# A minibinder for a MaoC-like domain-containing protein

The target is a MaoC-like domain-containing protein from asterids, possibly just one domain of it. Its site takes in an N-terminal helix, the strand and loop that follow, and a patch formed by residues later in the chain.

Target sequence: MKRSFLNSVYCLKHCSSSTAPNVLKPGYILKQSRIFSMSEITEYSKLTHDYNPLHFDSECARNAGFSDTPIPGLVVASLFPRIIASHFPGAIYVKQTLEFRTPVLVGDRITGEVEANNIRQLKDKFMVKFTTTCLKDGGSVVISGDATAILPSLAVKED

Starting binder, 81 residues: SAQAYLQRDGVAILAEARKKGGRYVFRAIVNDPDGDIWTFPAVLPADEDGDEDDEEKRLREVVQEFLDFVVDLFEAIIAAQ

Backbone model:
Amino acid sequence: MKRSFLNSVYCLKHCSSSTAPNVLKPGYILKQSRIFSMSEITEYSKLTHDYNPLHFDSECARNAGFSDTPIPGLVVASLFPRIIASHFPGAIYVKQTLEFRTPVLVGDRITGEVEANNIRQLKDKFMVKFTTTCLKDGGSVVISGDATAILPSLAVKED
Amino acid sequence: SAQAYLQRDGVAILAEARKKGGRYVFRAIVNDPDGDIWTFPAVLPADEDGDEDDEEKRLREVVQEFLDFVVDLFEAIIAAQ
Repeated sequence: MKRSFLNSVYCLKHCSSSTAPNVLKPGYILKQSRIFSMSEITEYSKLTHDYNPLHFDSECARNAGFSDTPIPGLVVASLFPRIIASHFPGAIYVKQTLEFRTPVLVGDRITGEVEANNIRQLKDKFMVKFTTTCLKDGGSVVISGDATAILPSLAVKED
Repeated sequence: SAQAYLQRDGVAILAEARKKGGRYVFRAIVNDPDGDIWTFPAVLPADEDGDEDDEEKRLREVVQEFLDFVVDLFEAIIAAQ
């Protein structure tokens, strides 16, 4: 097999603007940003039956020490599976840890980041550990944690 | 299809092999330390067909051989620069 390759393999280098897909490696960071609307929060509450008045009643939020109604932390954390699944369709989300560090309000611009740390092949799939971070504009961390996913390929699908 | 992967020294290589029409179709993608992408396509005649288990085992063998070849080839290309 190795000798057969000598006459059949050729190489194409692509610049960073190439249409060829990239491949995931440790240190690779994927990002998406969102501004969360009130309608999305309402739909989250309908889906989950989490109607905590902290997220809807300004008086309740102020009595709890917030400047306004905070977004449910799991809504903000939903950026992580969105990033992973959009770039690796068919990803199986296995584990997530979350620490909610600072409150997020409707109208805040939040950037989710996932950074690959560890990649292990399991036959025809890959187990990947990610550091998952949400940042507010100005760089303060609002969510920290780690995720583990099983990916069918390490080729990065473009958004 | 079958895949093989190697990562070291800031280089990542993903190799894939598929069997189509009596041929093995290969592609390796390299993410080099500068973030540039290299592709290594190849096509070779396939071995005589067996059952599904034999074909899957053979694909895993050939994709690993292809990855090993691409590693050596890529190192030679870099060394020549």

All structures and changes in binding here come from computation, not experiment. Every mutation is in the binder, and each mutant is built on and compared with the current lead, at first the starting design.

## The binder's first strands and helix

What happens with Gln3Met and Asp36Pro?

Prediction: the mutant comes out far behind, with no reliable placement on the target. Gln3, in the first strand, hydrogen bonds to target Asp124, Pro152 and Ser153, while Asp36, in the fourth, forms a salt bridge with target Lys13. Methionine lacks the amide and proline the charge, so either could be responsible.

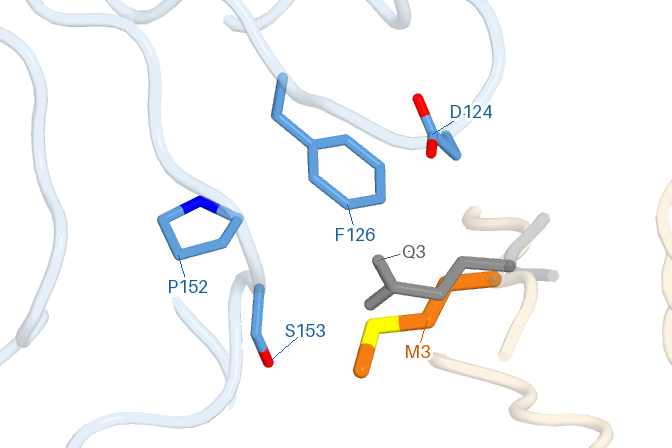
Gln3Met near target Asp124, Phe126, Pro152 and Ser153, with the old side chain gray, the new one orange and the target's residues blue. These views use one predicted model apiece and draw its polar contacts as dashes; the description keeps to bonds found in a majority of the models.

How do Glu56Gln and Glu65Ile, both in the helix, fare?

Prediction: they come out ahead and become the current lead. Glu56 lies near target Asp124, so neutral glutamine plausibly relieves repulsion. Ile65 keeps the contact with target Met1, offering it a hydrophobic partner. Either or both may help.

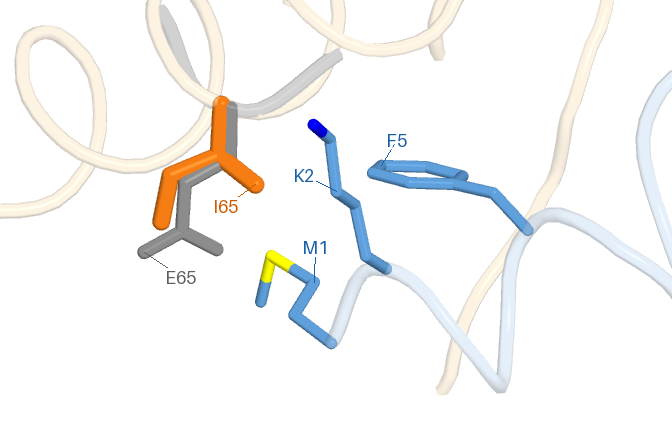
Glu65Ile beside target Met1, Lys2 and Phe5.

What about Tyr5Glu with Leu14Tyr?

Prediction: the pair is severely damaging, and no dependable complex emerges. Tyr5 rests against target Val23, Ile119, Phe126 and Leu154, and Leu14, in the second strand, shares this hydrophobic patch. Glutamate probably suits it poorly, and tyrosine at 14 may crowd it.

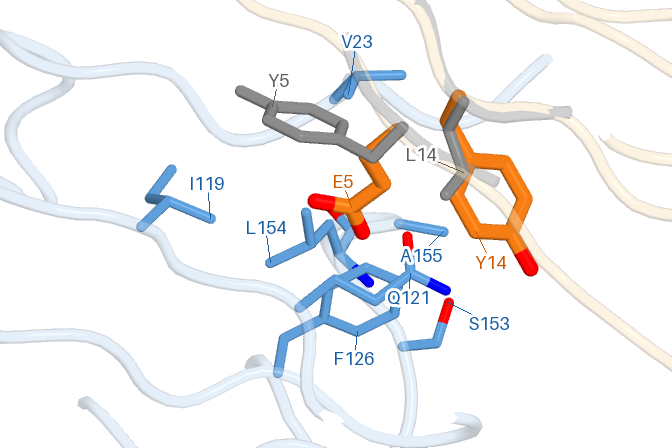
Tyr5Glu and Leu14Tyr laid onto the earlier design's pose, near target Val23, Ile119, Phe126 and Leu154.

## The fourth strand and its neighbours

Where do Pro41Leu and Ala42Thr leave the design?

Prediction: this mutant scores above the current lead and replaces it. Leu41 keeps the backbone hydrogen bond to target Tyr10, and leucine generally fits a strand better than proline. Thr42 retains alanine's contacts with target Phe5 and Val9 while adding a hydrogen bond to target Ser8. Their contributions cannot be separated.

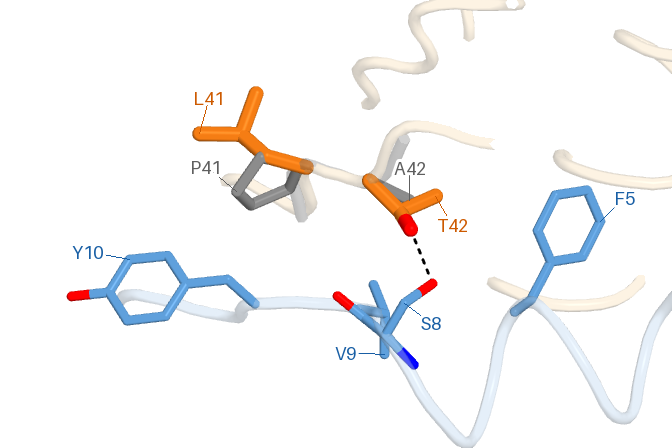
Ala42Thr and Pro41Leu beside target Phe5, Ser8, Val9 and Tyr10.

What follows from Leu14Ile and Ile37Val?

Prediction: binding is far less likely, by the model. Isoleucine, branching nearer the backbone, still touches target Val23 and Phe126 but misses Leu154 and Ala155. The shorter Val37 loses target Ala20. Both thin the hydrophobic contact.

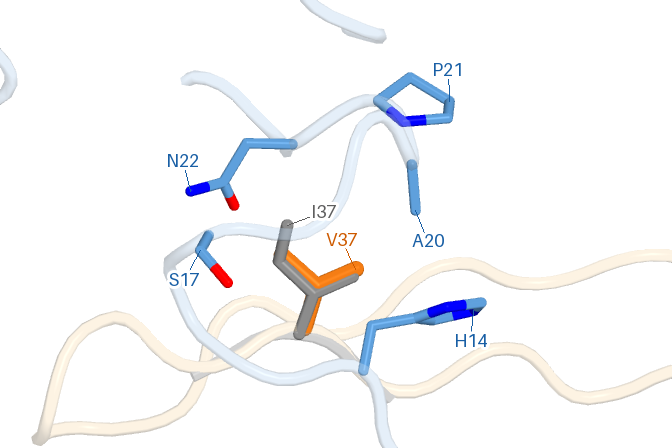
Ile37Val near target His14, Ala20 and Asn22.

And Asn31Gln with Ile37Ser?

Prediction: the mutant falls behind. Asn31, in the third strand, hydrogen bonds to target Asn22, Lys25 and the Val23 backbone; the longer glutamine keeps only Asn22. Ser37 trades packing against target His14, Ala20 and Asn22 for a contact and backbone hydrogen bond with target Pro21, apparently too little compensation.

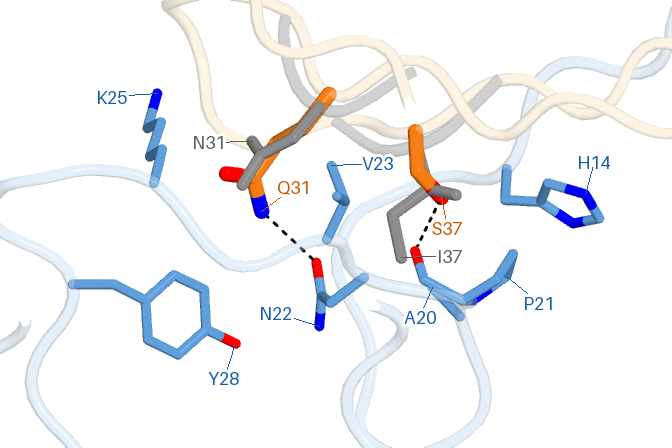
Ile37Ser and Asn31Gln near target His14, Pro21, Asn22 and Lys25.

Do Gly10Gln and Arg60Lys make a difference?

Prediction: the mutant scores about level, and the current lead stays. Loop position 10 binds target Lys25 through its backbone, as glutamine still can. Lys60, in the helix, loses arginine's salt bridge to target Asp124, which suggests that bridge is dispensable.

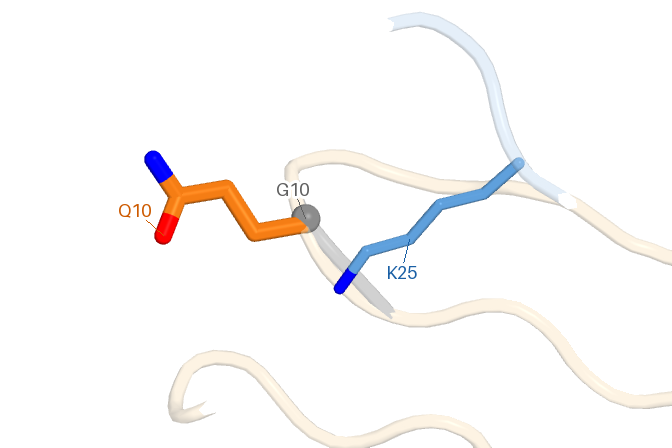
Gly10Gln beside target Lys25.

## Around target Phe5 and Val23

What is the effect of Phe26Tyr and Leu73Tyr?

Prediction: they are tolerated, without an advantage, and are not kept. Tyr26, in the third strand, meets target Phe5 as phenylalanine does. Helix residue Leu73 only grazes target Val9, whereas tyrosine reaches target Leu6 and Cys11. Added contact need not bring a predicted gain.

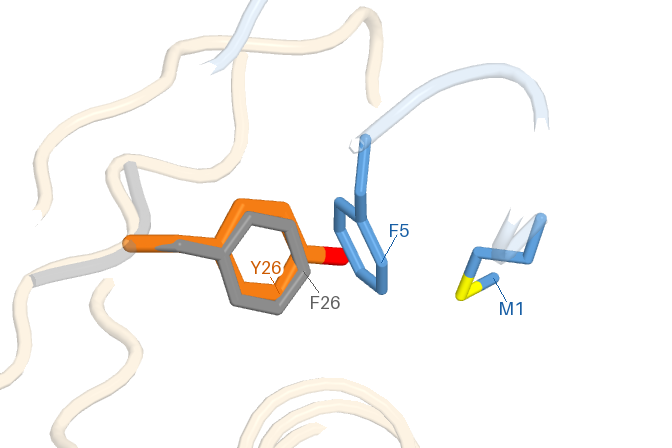
Phe26Tyr near target Met1 and Phe5.

How does the design respond to Leu14Val and Ile29Val?

Prediction: it scores far below the current lead, and its position on the target is uncertain. Leu14 and third-strand Ile29 both touch target Val23, so shortening them together may leave a gap there.

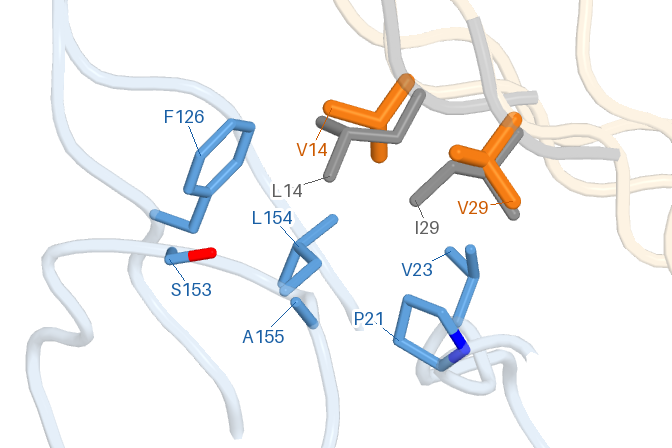
Leu14Val and Ile29Val near target Val23, Phe126 and Leu154.

What of Leu14Phe together with Phe26Gly?

Prediction: the combination is heavily damaging. Phe14 keeps all of leucine's partners and adds target Ser153, but Gly26 has no side chain to meet target Phe5. Glycine may also weaken its strand, so the loss cannot be pinned on position 14.

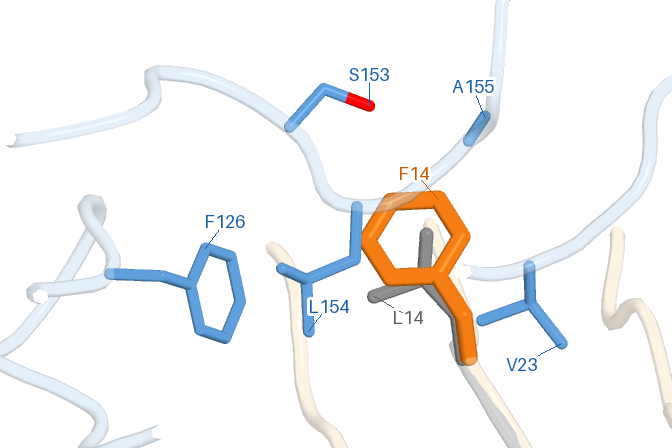
Leu14Phe among target Val23, Phe126, Ser153, Leu154 and Ala155.

How do Gly10Ala and Phe66Leu compare?

Prediction: they come out far behind, with no trustworthy binding arrangement. Gly10 bonds to target Lys25, and helix residue Phe66 lies against target Phe5. Since position 10 accepts glutamine, losing the ring at 66 is the likelier cause.

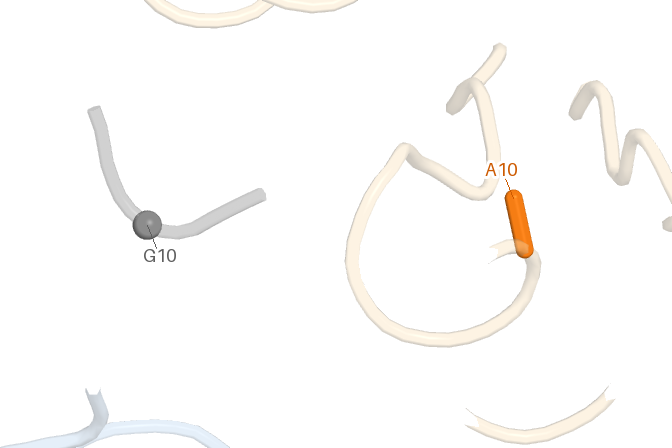
Gly10Ala laid onto the earlier design's pose, with no target residue close enough to be drawn.

What happens when Ile37Val is paired with Thr42Val?

Prediction: the mutant is about as likely to bind as the current lead, which stays. Val37 again loses target Ala20; Val42 keeps target Phe5 and Val9 but cannot hydrogen bond to target Ser8. Neither loss seems critical, which points to Leu14Ile as the main problem in the earlier Ile37Val mutant.

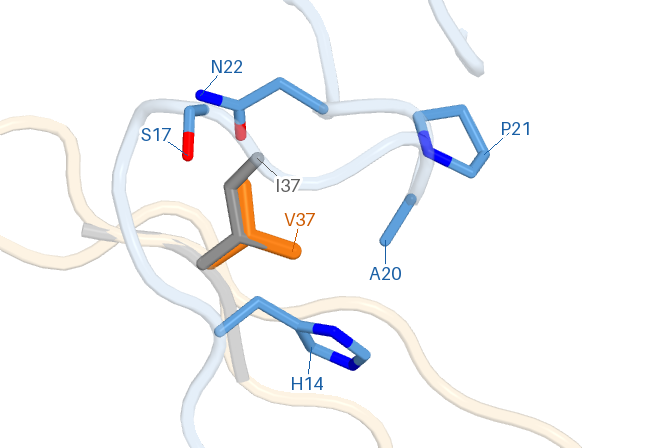
Ile37Val beside target His14, Ala20, Pro21 and Asn22.

And Tyr5Glu combined with Phe69Met?

Prediction: binding becomes much less likely, and the model finds no convincing complex. Glutamate again replaces the ring on the patch around target Val23. Helix residue Phe69 spans target Lys2, Phe5, Leu6 and Val9, a surface that flexible methionine may cover less well. Tyr5Glu is the recurring suspect, though it is never tested alone.

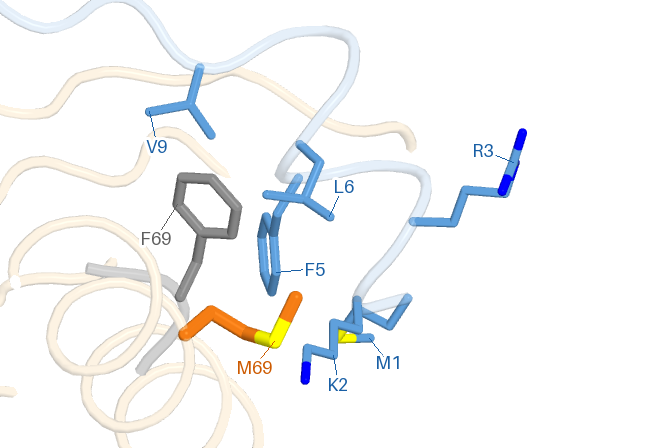
Phe69Met near target Lys2, Phe5, Leu6 and Val9.

## The two helices and nearby positions

What do Ser1Thr and Asp68Asn change?

Prediction: the mutant scores essentially level and is not carried forward. Serine and threonine at the binder's tip both just brush target Asp124. Helix residue Asp68 hardly reaches target Lys2, and asparagine makes no lasting contact. Both positions appear peripheral.

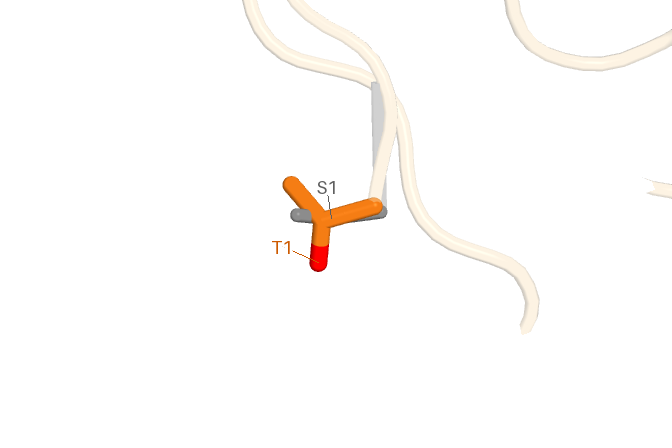
Ser1Thr, with no target residue near enough to be drawn.

Where do Phe26Leu and Phe66Tyr stand?

Prediction: the pair is advantageous and becomes the current lead. Both positions still touch target Phe5, which binder Ile65 now reaches too, while binder Thr42 exchanges its hydrogen bond to target Ser8 for packing. A smaller residue beside a larger ring may fit better, but the contacts do not clearly explain the gain.

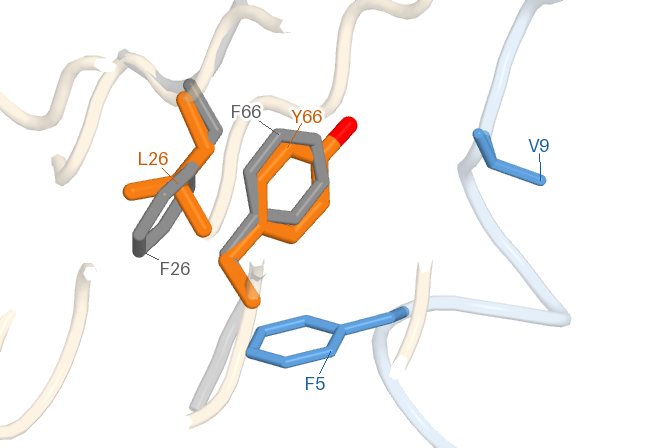
Phe66Tyr and Phe26Leu near target Phe5 and Val9.

How do Thr39Glu and Arg58Lys turn out?

Prediction: they score far below the current lead. Glu39, in the fourth strand, keeps hydrogen bonds to target Leu12 and His14 but loses threonine's packing against His14, and binder Asn31 loses its bond to target Lys25. Helix residue Arg58 scarcely touches target Met1 and lysine makes no steady contact, so position 39 seems the likelier cause.

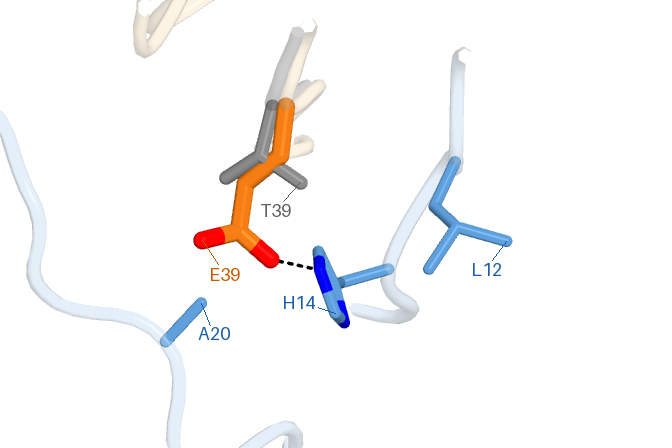
Thr39Glu beside target Leu12, His14 and Ala20.

What comes of Leu44Met and Ile65Gly?

Prediction: the mutant comes out behind. Fourth-strand Leu44 touches target Phe5, and Ile65 covers target Met1, Lys2 and Phe5; neither replacement holds a stable contact. Binder Leu26 and Thr42 also lose target Phe5, suggesting that the whole cluster loosens.

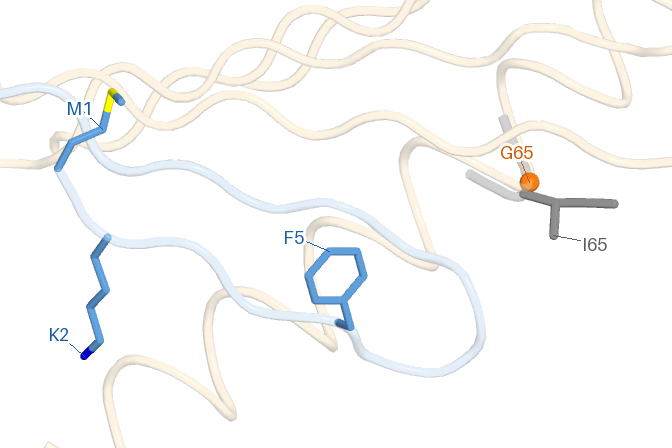
Ile65Gly near target Met1, Lys2 and Phe5.

What about Ala12Glu with Phe69Tyr?

Prediction: the mutant is far less likely to bind and has no reliable placement. Ala12, in the second strand, sits against target Lys25, where glutamate may be too bulky despite its complementary charge. Tyr69 could push a hydroxyl into the largely hydrophobic surface around target Phe5. Either might be responsible.

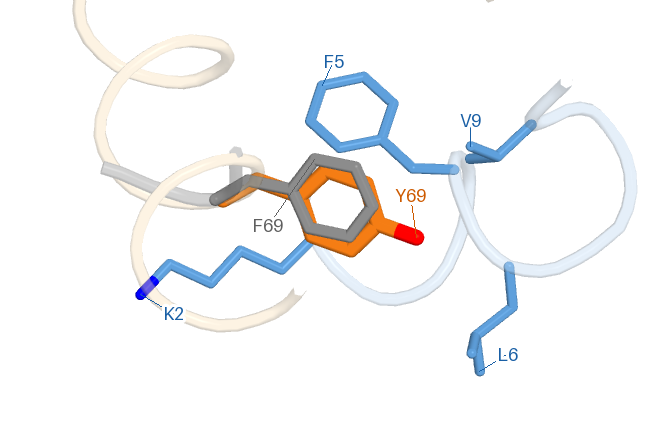
Phe69Tyr beside target Lys2, Phe5, Leu6 and Val9.

## What this target wants

The best design carries Phe26Leu, Pro41Leu, Ala42Thr, Glu56Gln, Glu65Ile and Phe66Tyr. It comes out far ahead of the start in the prediction, with a confidently modelled interface.

Final binder: SAQAYLQRDGVAILAEARKKGGRYVLRAIVNDPDGDIWTFLTVLPADEDGDEDDEQKRLREVVQIYLDFVVDLFEAIIAAQ

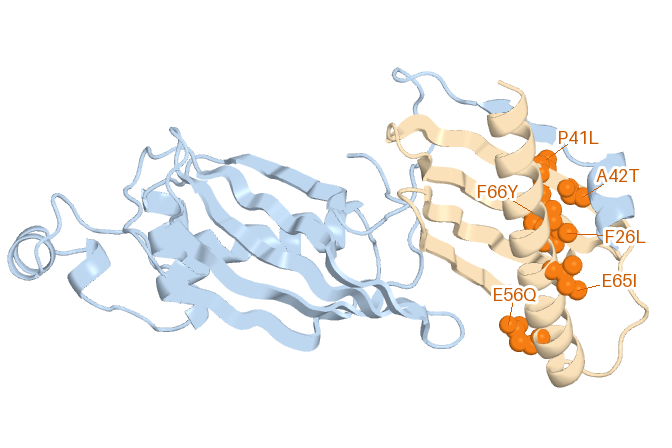
The final complex, with the target pale blue, the binder pale orange and the side chains that differ from the start as orange spheres.

The predictions favor two hydrophobic anchors joined by strand pairing, although paired mutations leave individual roles uncertain. At the patch around target Val23, Phe126 and Leu154, they favor binder Tyr5 and Leu14. Around target Phe5, they favor leucine at binder positions 26 and 44, isoleucine at 65, an aromatic ring at 66 and phenylalanine at 69.

Between these anchors, binder positions 37, 39 and 41 pair their backbones with target His14, Leu12 and Tyr10, and the favored side chains are isoleucine or valine, threonine and leucine respectively. Binder Asn31 and Gln3 supply hydrogen bonds that appear worth keeping, and a neutral residue at 56 avoids repelling target Asp124.

The predictions argue against glutamate at binder positions 5, 12 and 39, against isoleucine or valine at 14, and against glycine where a side chain packs on target Phe5.